Researcher: How does an antibody grip a site that mixes oily helix faces with charged side chains and exposed backbone? The target is an HTH lysR-type domain-containing protein from an unclassified Aureimonas, possibly just one domain: MTIELRHLRCALAAADHGSFRRAAGALGVRPSSVSRRIRDLEAMLDVKIFVRSSGGVQVTASGQGFRGGPGKPDQCLEWIAC

The starting Fv is: VH: EVQLLESGPELVRLGASVKVSCKASGYTFTSVYDYWVKQSHGKSLEWIGYILTEVGFTSYNQKFKGKATLTVDKSSSTAFMHLNSLTSEDSAVYYCARPAYDYETGIIHDYWGQGTSVTVSS VL: DIVMTQAAPSVPVTPGESVSISCRSSKSLVDSNGYNGLYWFLQRPGQSPQLLIYRASNRASGVPDRFSGSGSGTAFTLRISKVEAEDVGVYYCMQHLQLRTTFGGGTKLDVK

In silico complex, binder last:
């Protein structure tokens, strides 16, 4: 599996929303697709980006680069993903 | 159509630092990371690390932790590699590369810069 | 880390003949989705590396049919049929199972 833009979109949306389900809603995909893409991304990077909690998901220390900066991650990825 | 243009050759002194740039032009927006490779004269290819260009996440070969730092400037589509505390063992050609995935065809491309020669002198 | 081994540092060949270049990995390169993470590159003299084969057996864009890749798991072969003078260079295998990449030591194709 190669890292694709869809994997990054899932991670950025999950970091933004704090929830795989809400990220799925924002992306127009099933929650199981978000979960699978994030699991595949973590395997390809050999890093845990998220931990689950009763309140949703939280970004790990290793995943801090997925919190995004100025400008919306979805705008950048939407333009790139076409 | 995709081109990666690296900065020109560098002649630097022992203990100094150097910053190599890798500017992408004509690239598709499906490329999501840049990686760097070292090749000492007459030697094999040695992976240095990668950077996810959209978010700035980095990972390094243990050999290069503390030696190399990877950054990007998204506005100029330019990736950078900074090498510090140069020794003669750092003399090499340094390549940047960007894989690209075409999800319409499933074809993988791997675009490479022309290489940047770094020579460390006393 | 995944160690990539190319046992032959060079292989002599006469133009028009066929040659095989071997590569072994210290662990299986097949991911959980069934994709193979083995890539082959050619570095011609004075040039940057060029992707030849991705996912063990797929030719990159513009690569002639005389190049083919095979193998799975931990043992891989690049075959070049009807070698041409322009095929001279060093051939590298590389694992891309993870983004933490490792290269083989290279095999020089010595075309007479």
């Amino acid at each position: 599996m190669t890292i694709e833009l869809r994997h990054l979109r899932c991670a950025l949306a999950a970091a933004d929303h704090g929830s795989f389900r809400r990220a799925a809603g924002a992306l127009g995909v099933r929650p199981s697709s978000v979960s699978r893409r994030i699991r595949d991304l973590e395997a390809m990077l050999d890093v845990k980006i998220f931990v689950r909690s009763s309140g949703g998901v939280q970004v790990t220390a290793s995943g801090q680069g997925f919190r995004g900066g100025p400008g919306k991650p979805d705008q950048c990825l939407e333009w790139i993903a076409c | 159509e995709v081109q990666l243009l690296e900065s020109g050759p560098e002649l630097v002194r022992l203990g100094a630092s150097v910053k190599v740039s890798c500017k992408a032009s004509g690239y598709t927006f499906t490329s999501v990371y840049d990686y760097w490779v070292k090749q000492s004269h007459g030697k094999s290819l040695e992976w240095i690390g990668y950077i996810l260009t959209e978010v700035g996440f980095t990972s390094y070969n243990q050999k290069f932790k503390g030696k190399a730092t990877l950054t990007v400037d998204k506005s100029s589509s330019t990736a950078f590699m900074h090498l510090n505390s140069l020794t003669s063992e750092d003399s090499a050609v340094y390549y940047c590369a960007r894989p690209a995935y075409d999800y319409e065809t499933g074809i993988i491309h791997d675009y490479w810069g022309q290489g940047t020669s770094v020579t460390v002198s006393s | 880390d995944i160690v990539m081994t190319q046992a032959a540092p060079s292989v002599p060949v006469t133009p028009g003949e066929s040659v095989s270049i071997s590569c072994r990995s210290s662990k299986s390169l097949v991911d959980s989705n069934g994709y193979n993470g083995l890539y082959w590159f050619l570095q011609r003299p004075g040039q940057s590396p060029q992707l030849l084969i991705y996912r063990a057996s797929n030719r990159a864009s513009g690569v002639p049919d005389r190049f083919s890749g095979s193998g799975s798991g931990t043992a891989f072969t690049l075959r070049i049929s009807k070698v041409e003078a322009e095929d001279v260079g060093v051939y590298y295998c590389m694992q891309h199972l993870q983004l933490r990449t490792t290269f083989g030591g290279g095999t020089k194709l010595d075309v007479k």

Modeller: It must cover nonpolar surface without stranding polar groups. All structures and binding outcomes here are computed, not measured. Numbering runs sequentially along each chain; H: and L: mark the antibody's heavy and light chains, and unprefixed residues are the target's.

Researcher: What does H:Y103R, in CDR-H3, do?

Modeller: It ranks better and becomes the incumbent, the design to beat. The tyrosine only grazes Glu4 and Leu5, whereas arginine forms a salt bridge with Glu4, which probably outweighs having Arg6 nearby. H:Tyr33 also gains contact with Ile3, and H:Tyr101 with Thr2.

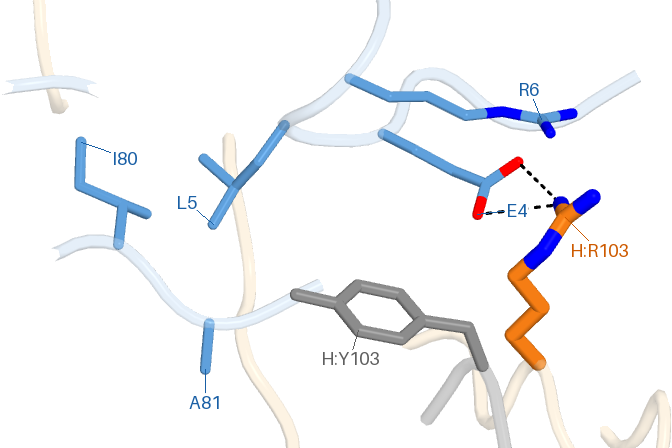
H:Y103R near Glu4 and Arg6, with the old side chain gray, the new orange and target residues blue. These views use one predicted model apiece and draw its polar contacts as dashes; the text goes by what most predictions agree on, which may be fewer bonds.

Researcher: And H:V55D, in CDR-H2?

Modeller: It ranks far worse. Valine rests against Leu12 and Phe66, while aspartate yields no reliable pose. Burying a charge on that oily patch is likely costly.

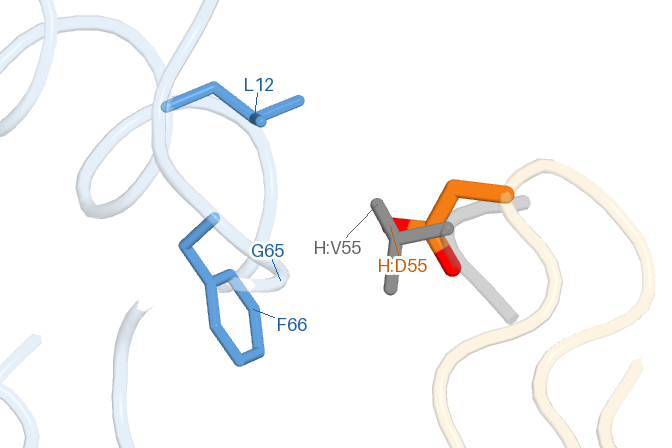
H:V55D overlaid near Leu12 and Phe66.

Researcher: What about L:D31M, in CDR-L1?

Modeller: Predicted affinity falls sharply. Aspartate hydrogen-bonds to the Met1 backbone, which methionine's side chain does not replace. The pose shifts, bringing L:Tyr35 onto Met1 and taking H:Tyr33 off Ile3. That bond may anchor the target's N-terminus.

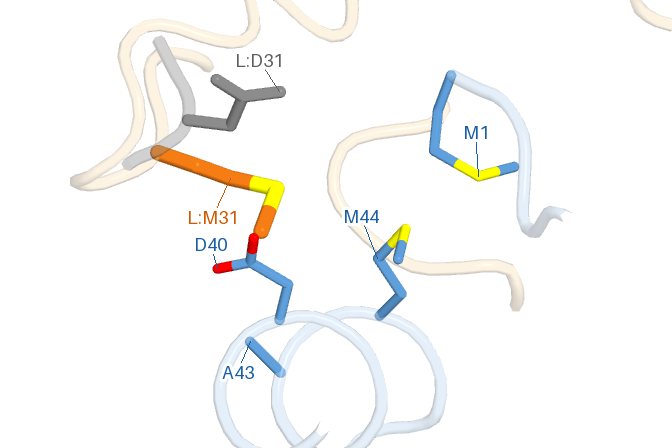
L:D31M near Met1 and Met44.

Researcher: How does H:R103D fare?

Modeller: It ranks lower. The salt bridge gives way to a negative charge beside Glu4, presumably repelling it, and H:Tyr33 loses Ile3.

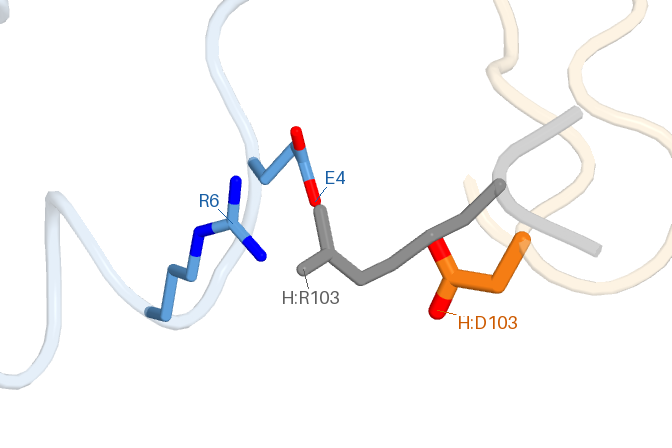
H:R103D beside Glu4 and Arg6.

Researcher: What of H:E54N (CDR-H2), H:I108P (CDR-H3), L:A60L (CDR-L2) and L:Q98T (CDR-L3) together?

Modeller: The variant is predicted to bind more weakly. H:Asn54 merely brushes the target, H:Pro108 loses a faint touch on Thr2, L:Leu60 stays clear and L:Thr98 keeps Asp46. The pose moves, sacrificing packing on Ile3 and Glu4, but no single edit can be blamed.

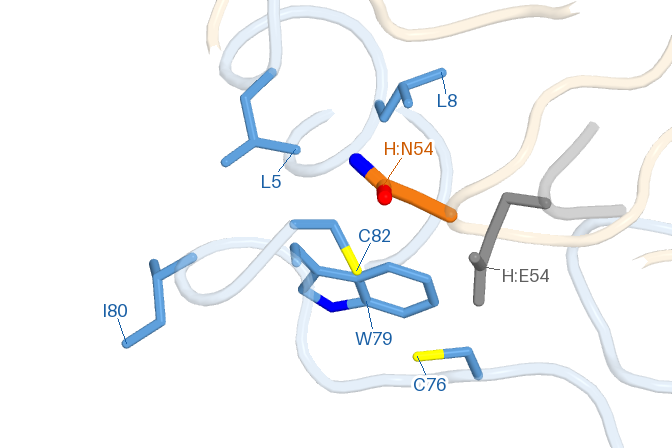
H:E54N near Leu5, Leu8 and Trp79.

Researcher: And L:R55W, in CDR-L2?

Modeller: Predicted affinity rises, making this the incumbent. Arginine hardly reaches Met1 and Thr2, but tryptophan lies against both. Its broad ring plausibly gives the N-terminus a surface to rest on.

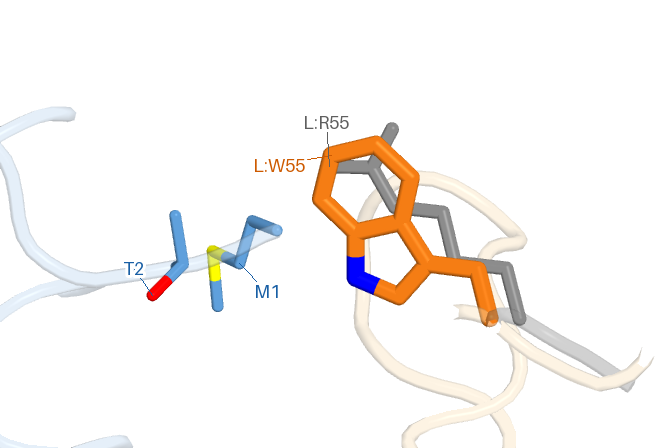
L:R55W beside Met1 and Thr2.

Researcher: What does L:L99M do in CDR-L3?

Modeller: It ranks about the same and is not kept. Both side chains touch Ile3 and Met44, and the main-chain hydrogen bond to Met44 survives. Gains and losses elsewhere appear to cancel.

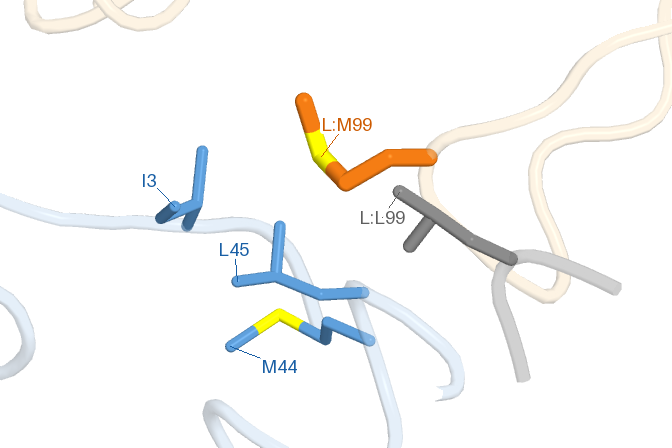
L:L99M near Ile3, Met44 and Leu45.

Researcher: How about H:F29N and H:S31F in CDR-H1, with H:Y101E and H:R103K in CDR-H3?

Modeller: They rank far lower. Neither CDR-H1 position makes lasting contact before or after, and lysine preserves the salt bridge. H:Glu101 trades packing on Thr2 and Glu4 for a hydrogen bond to Thr2 and a like charge near Glu4, while L:Trp55 loses its contacts. Repulsion is a suspect, though not isolated.

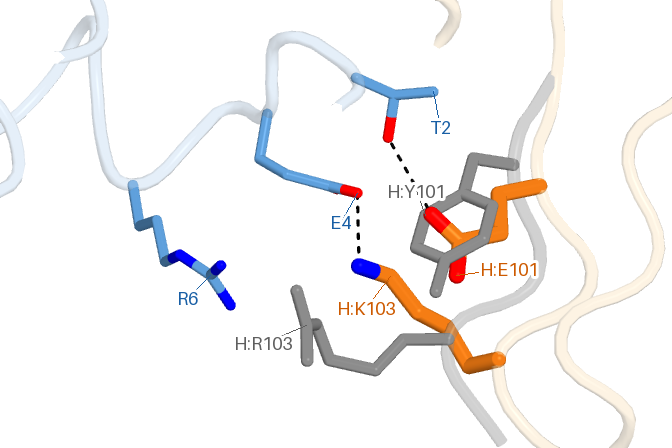
H:Y101E and H:R103K near Thr2, Glu4 and Arg6, with the old binder overlaid.

Researcher: And H:E54V?

Modeller: Predicted affinity is essentially unchanged, so the incumbent stays. Glutamate skims the surface around Leu8 and Trp79, while valine settles against Leu8, Cys76 and Ile80. The contacts don't explain why this brings no gain.

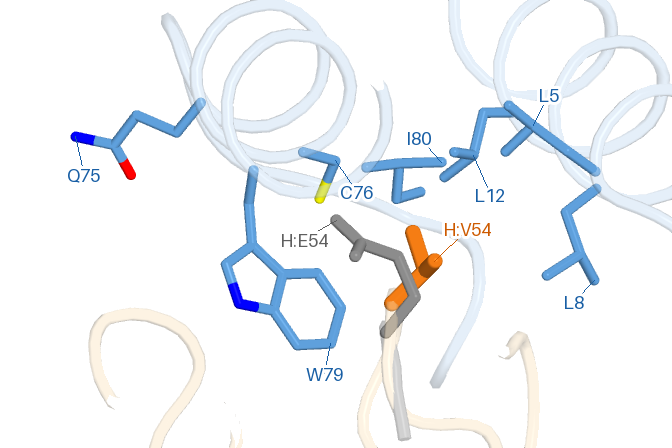
H:E54V near Leu8, Cys76 and Ile80.

Researcher: What about L:H96T, in CDR-L3?

Modeller: It ranks worse. Histidine presses on Thr2, whereas threonine, probably too short, makes no lasting contact.

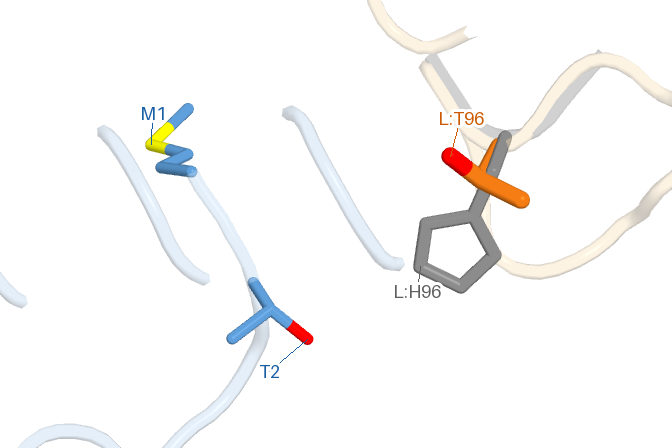
L:H96T near Met1 and Thr2.

Researcher: What follows from combining H:S31Y, H:Y101N, L:D31G and L:L99K?

Modeller: The design ranks much lower, with no dependable pose. H:Ser31 has no contact to lose, but the other edits replace residues holding Met1, Thr2, Ile3, Glu4 and Met44. Any of the four could contribute.

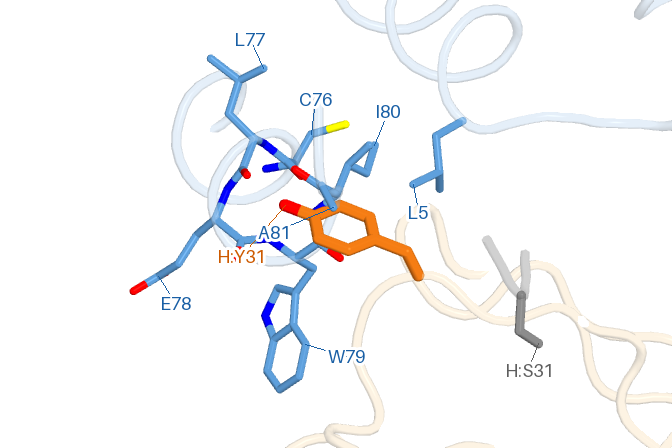
H:S31Y overlaid near Leu5, Trp79 and Ile80.

Researcher: And H:Y27L (CDR-H1), L:A56V (CDR-L2), L:Q98I and L:L99M together?

Modeller: This variant is predicted to bind more tightly, and all four edits enter the incumbent. The first two positions stay off the target. L:Ile98 keeps Asp46, and L:Met99 adds Leu45 to the leucine's contacts. Elsewhere, H:Phe29 meets Leu5 and L:Asn33 hydrogen-bonds to Asp40. Since L:L99M alone is neutral, credit belongs to the set.

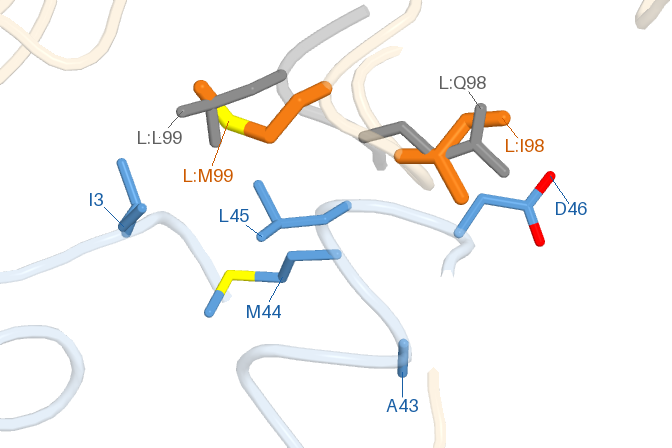
L:L99M and L:Q98I near Met44, Leu45 and Asp46.

Researcher: What about H:E54L, H:R103E, L:W55R and L:M99L?

Modeller: Predicted affinity falls. H:Leu54 gains nonpolar contacts, including Leu8 and Leu12, but H:Glu103 puts like charge beside Glu4. L:Arg55 swaps the ring's packing for a hydrogen bond to Thr2, and L:Leu99 packs only against Ile3. Earlier single edits point to H:R103E and L:W55R as likely costs.

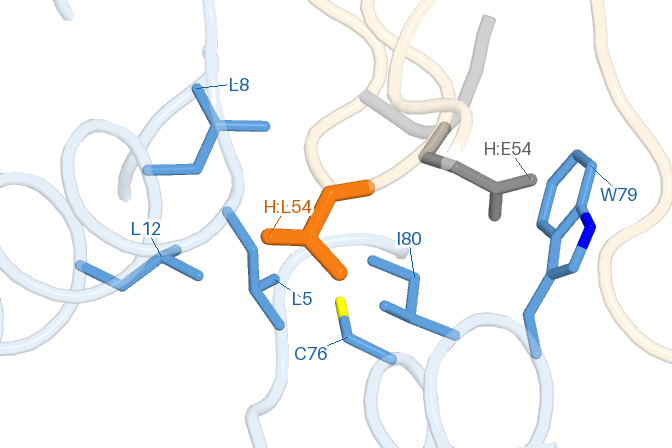
H:E54L near Leu8, Leu12 and Ile80.

Researcher: How does H:L52I, in CDR-H2, compare?

Modeller: It ranks level with the incumbent, which stays. Isoleucine retains Ile3 and exchanges Phe66 for Leu8 and Leu45, suggesting that either branched shape suits this patch.

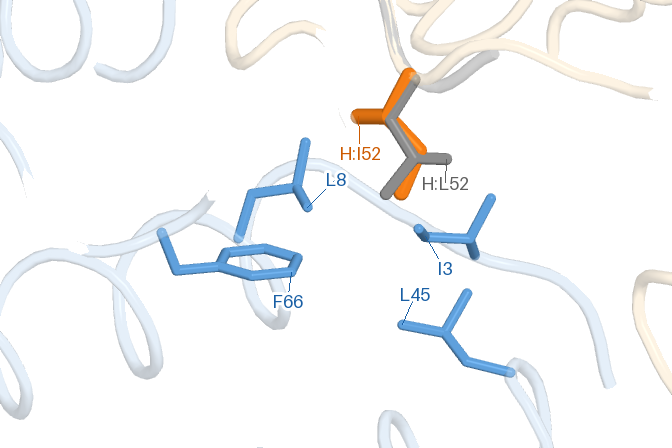
H:L52I among Ile3, Leu8, Leu45 and Phe66.

Researcher: And L:R100Y, in CDR-L3?

Modeller: It ranks far worse, and no trustworthy pose emerges. The arginine has no stable target contact, so contacts cannot explain this. It might support the loop's shape.

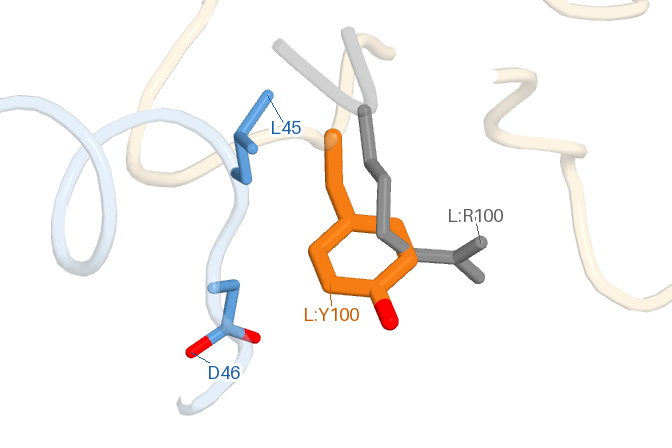
L:R100Y overlaid near Leu45 and Asp46.

Researcher: What of H:F29L, H:Y50Q (CDR-H2), L:D31R and L:R100G?

Modeller: Predicted affinity drops steeply, leaving the pose uncertain. The aromatics on Leu5 and Leu45 go, as does the aspartate bonded to Met1. L:Asp31 and L:Arg100 each look sensitive alone, so blame cannot be apportioned.

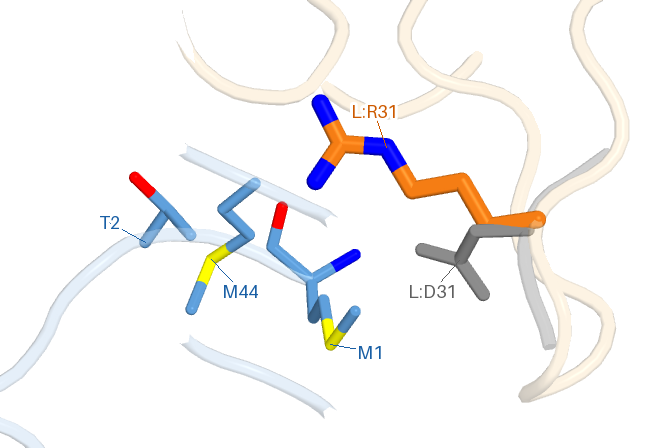
L:D31R overlaid near Met1 and Thr2.

Researcher: What does H:E54N do by itself?

Modeller: It ranks far lower, without a convincing pose. Glutamate only grazes Trp79, and valine is tolerated in an earlier incumbent, so neither lost contact nor lost charge readily explains it.

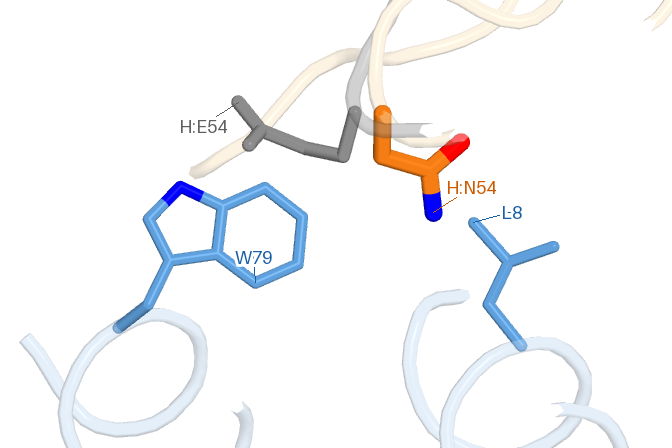
H:E54N overlaid near Leu8 and Trp79.

Researcher: And H:Y50N and H:V55G with the CDR-L1 edits L:N33K and L:Y35F?

Modeller: The variant is predicted to bind far more weakly, with no settled pose. The original residues cover Leu45, Leu12, Phe66 and Met1 and hydrogen-bond to Asp40. Shrinking the two heavy-chain side chains may uncover the nonpolar patch, but their effect isn't isolated.

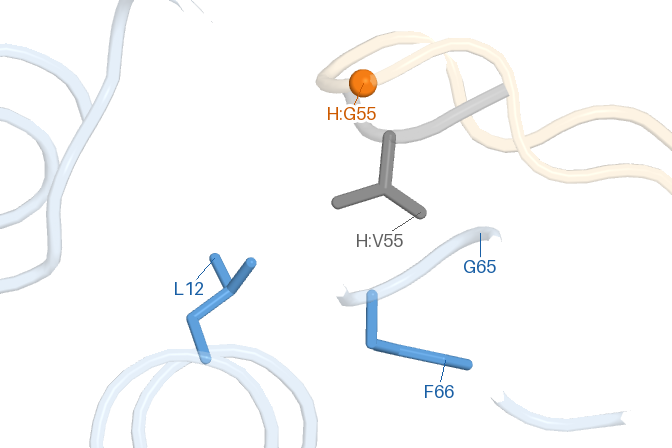
H:V55G overlaid near Leu12, Gly65 and Phe66.

Researcher: Which design is best overall?

Modeller: The one carrying H:Y27L, H:Y103R, L:R55W, L:A56V, L:Q98I and L:L99M. It ranks far better than the start, with a confidently predicted interface: VH: EVQLLESGPELVRLGASVKVSCKASGLTFTSVYDYWVKQSHGKSLEWIGYILTEVGFTSYNQKFKGKATLTVDKSSSTAFMHLNSLTSEDSAVYYCARPAYDRETGIIHDYWGQGTSVTVSS VL: DIVMTQAAPSVPVTPGESVSISCRSSKSLVDSNGYNGLYWFLQRPGQSPQLLIYWVSNRASGVPDRFSGSGSGTAFTLRISKVEAEDVGVYYCMQHLIMRTTFGGGTKLDVK

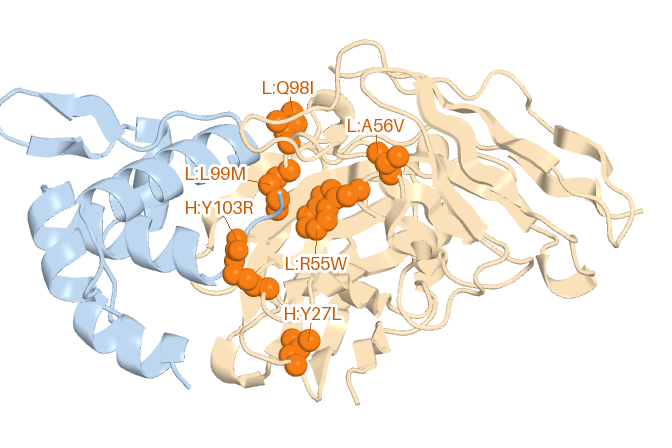
The final complex, target pale blue and binder pale orange, with side chains changed from the start as orange spheres.

Researcher: So what does this target want?

Modeller: The predictions favor holding its N-terminus with several kinds of chemistry: L:Asp31 bonding to the Met1 backbone, L:Trp55 covering Met1 and Thr2, L:His96 and H:Tyr101 meeting Thr2, and H:Arg103 pairing with Glu4.

They also favor nonpolar cover for Ile3, the helical Leu5, Leu8, Leu12, Leu45 and Phe66, supplied by H:Phe29, H:Val32, H:Tyr33, H:Tyr50, H:Leu52, H:Val55 and H:Phe57. Leucine or isoleucine serves at H:52, and leucine or methionine at L:99, whose backbone bonds to Met44.

They disfavor acids facing Glu4, aspartate at H:55, asparagine at H:54, and replacing L:Asp31, L:His96 or L:Arg100 as tried here. Extra contact need not raise predicted affinity, and a residue that makes none is not necessarily free to change.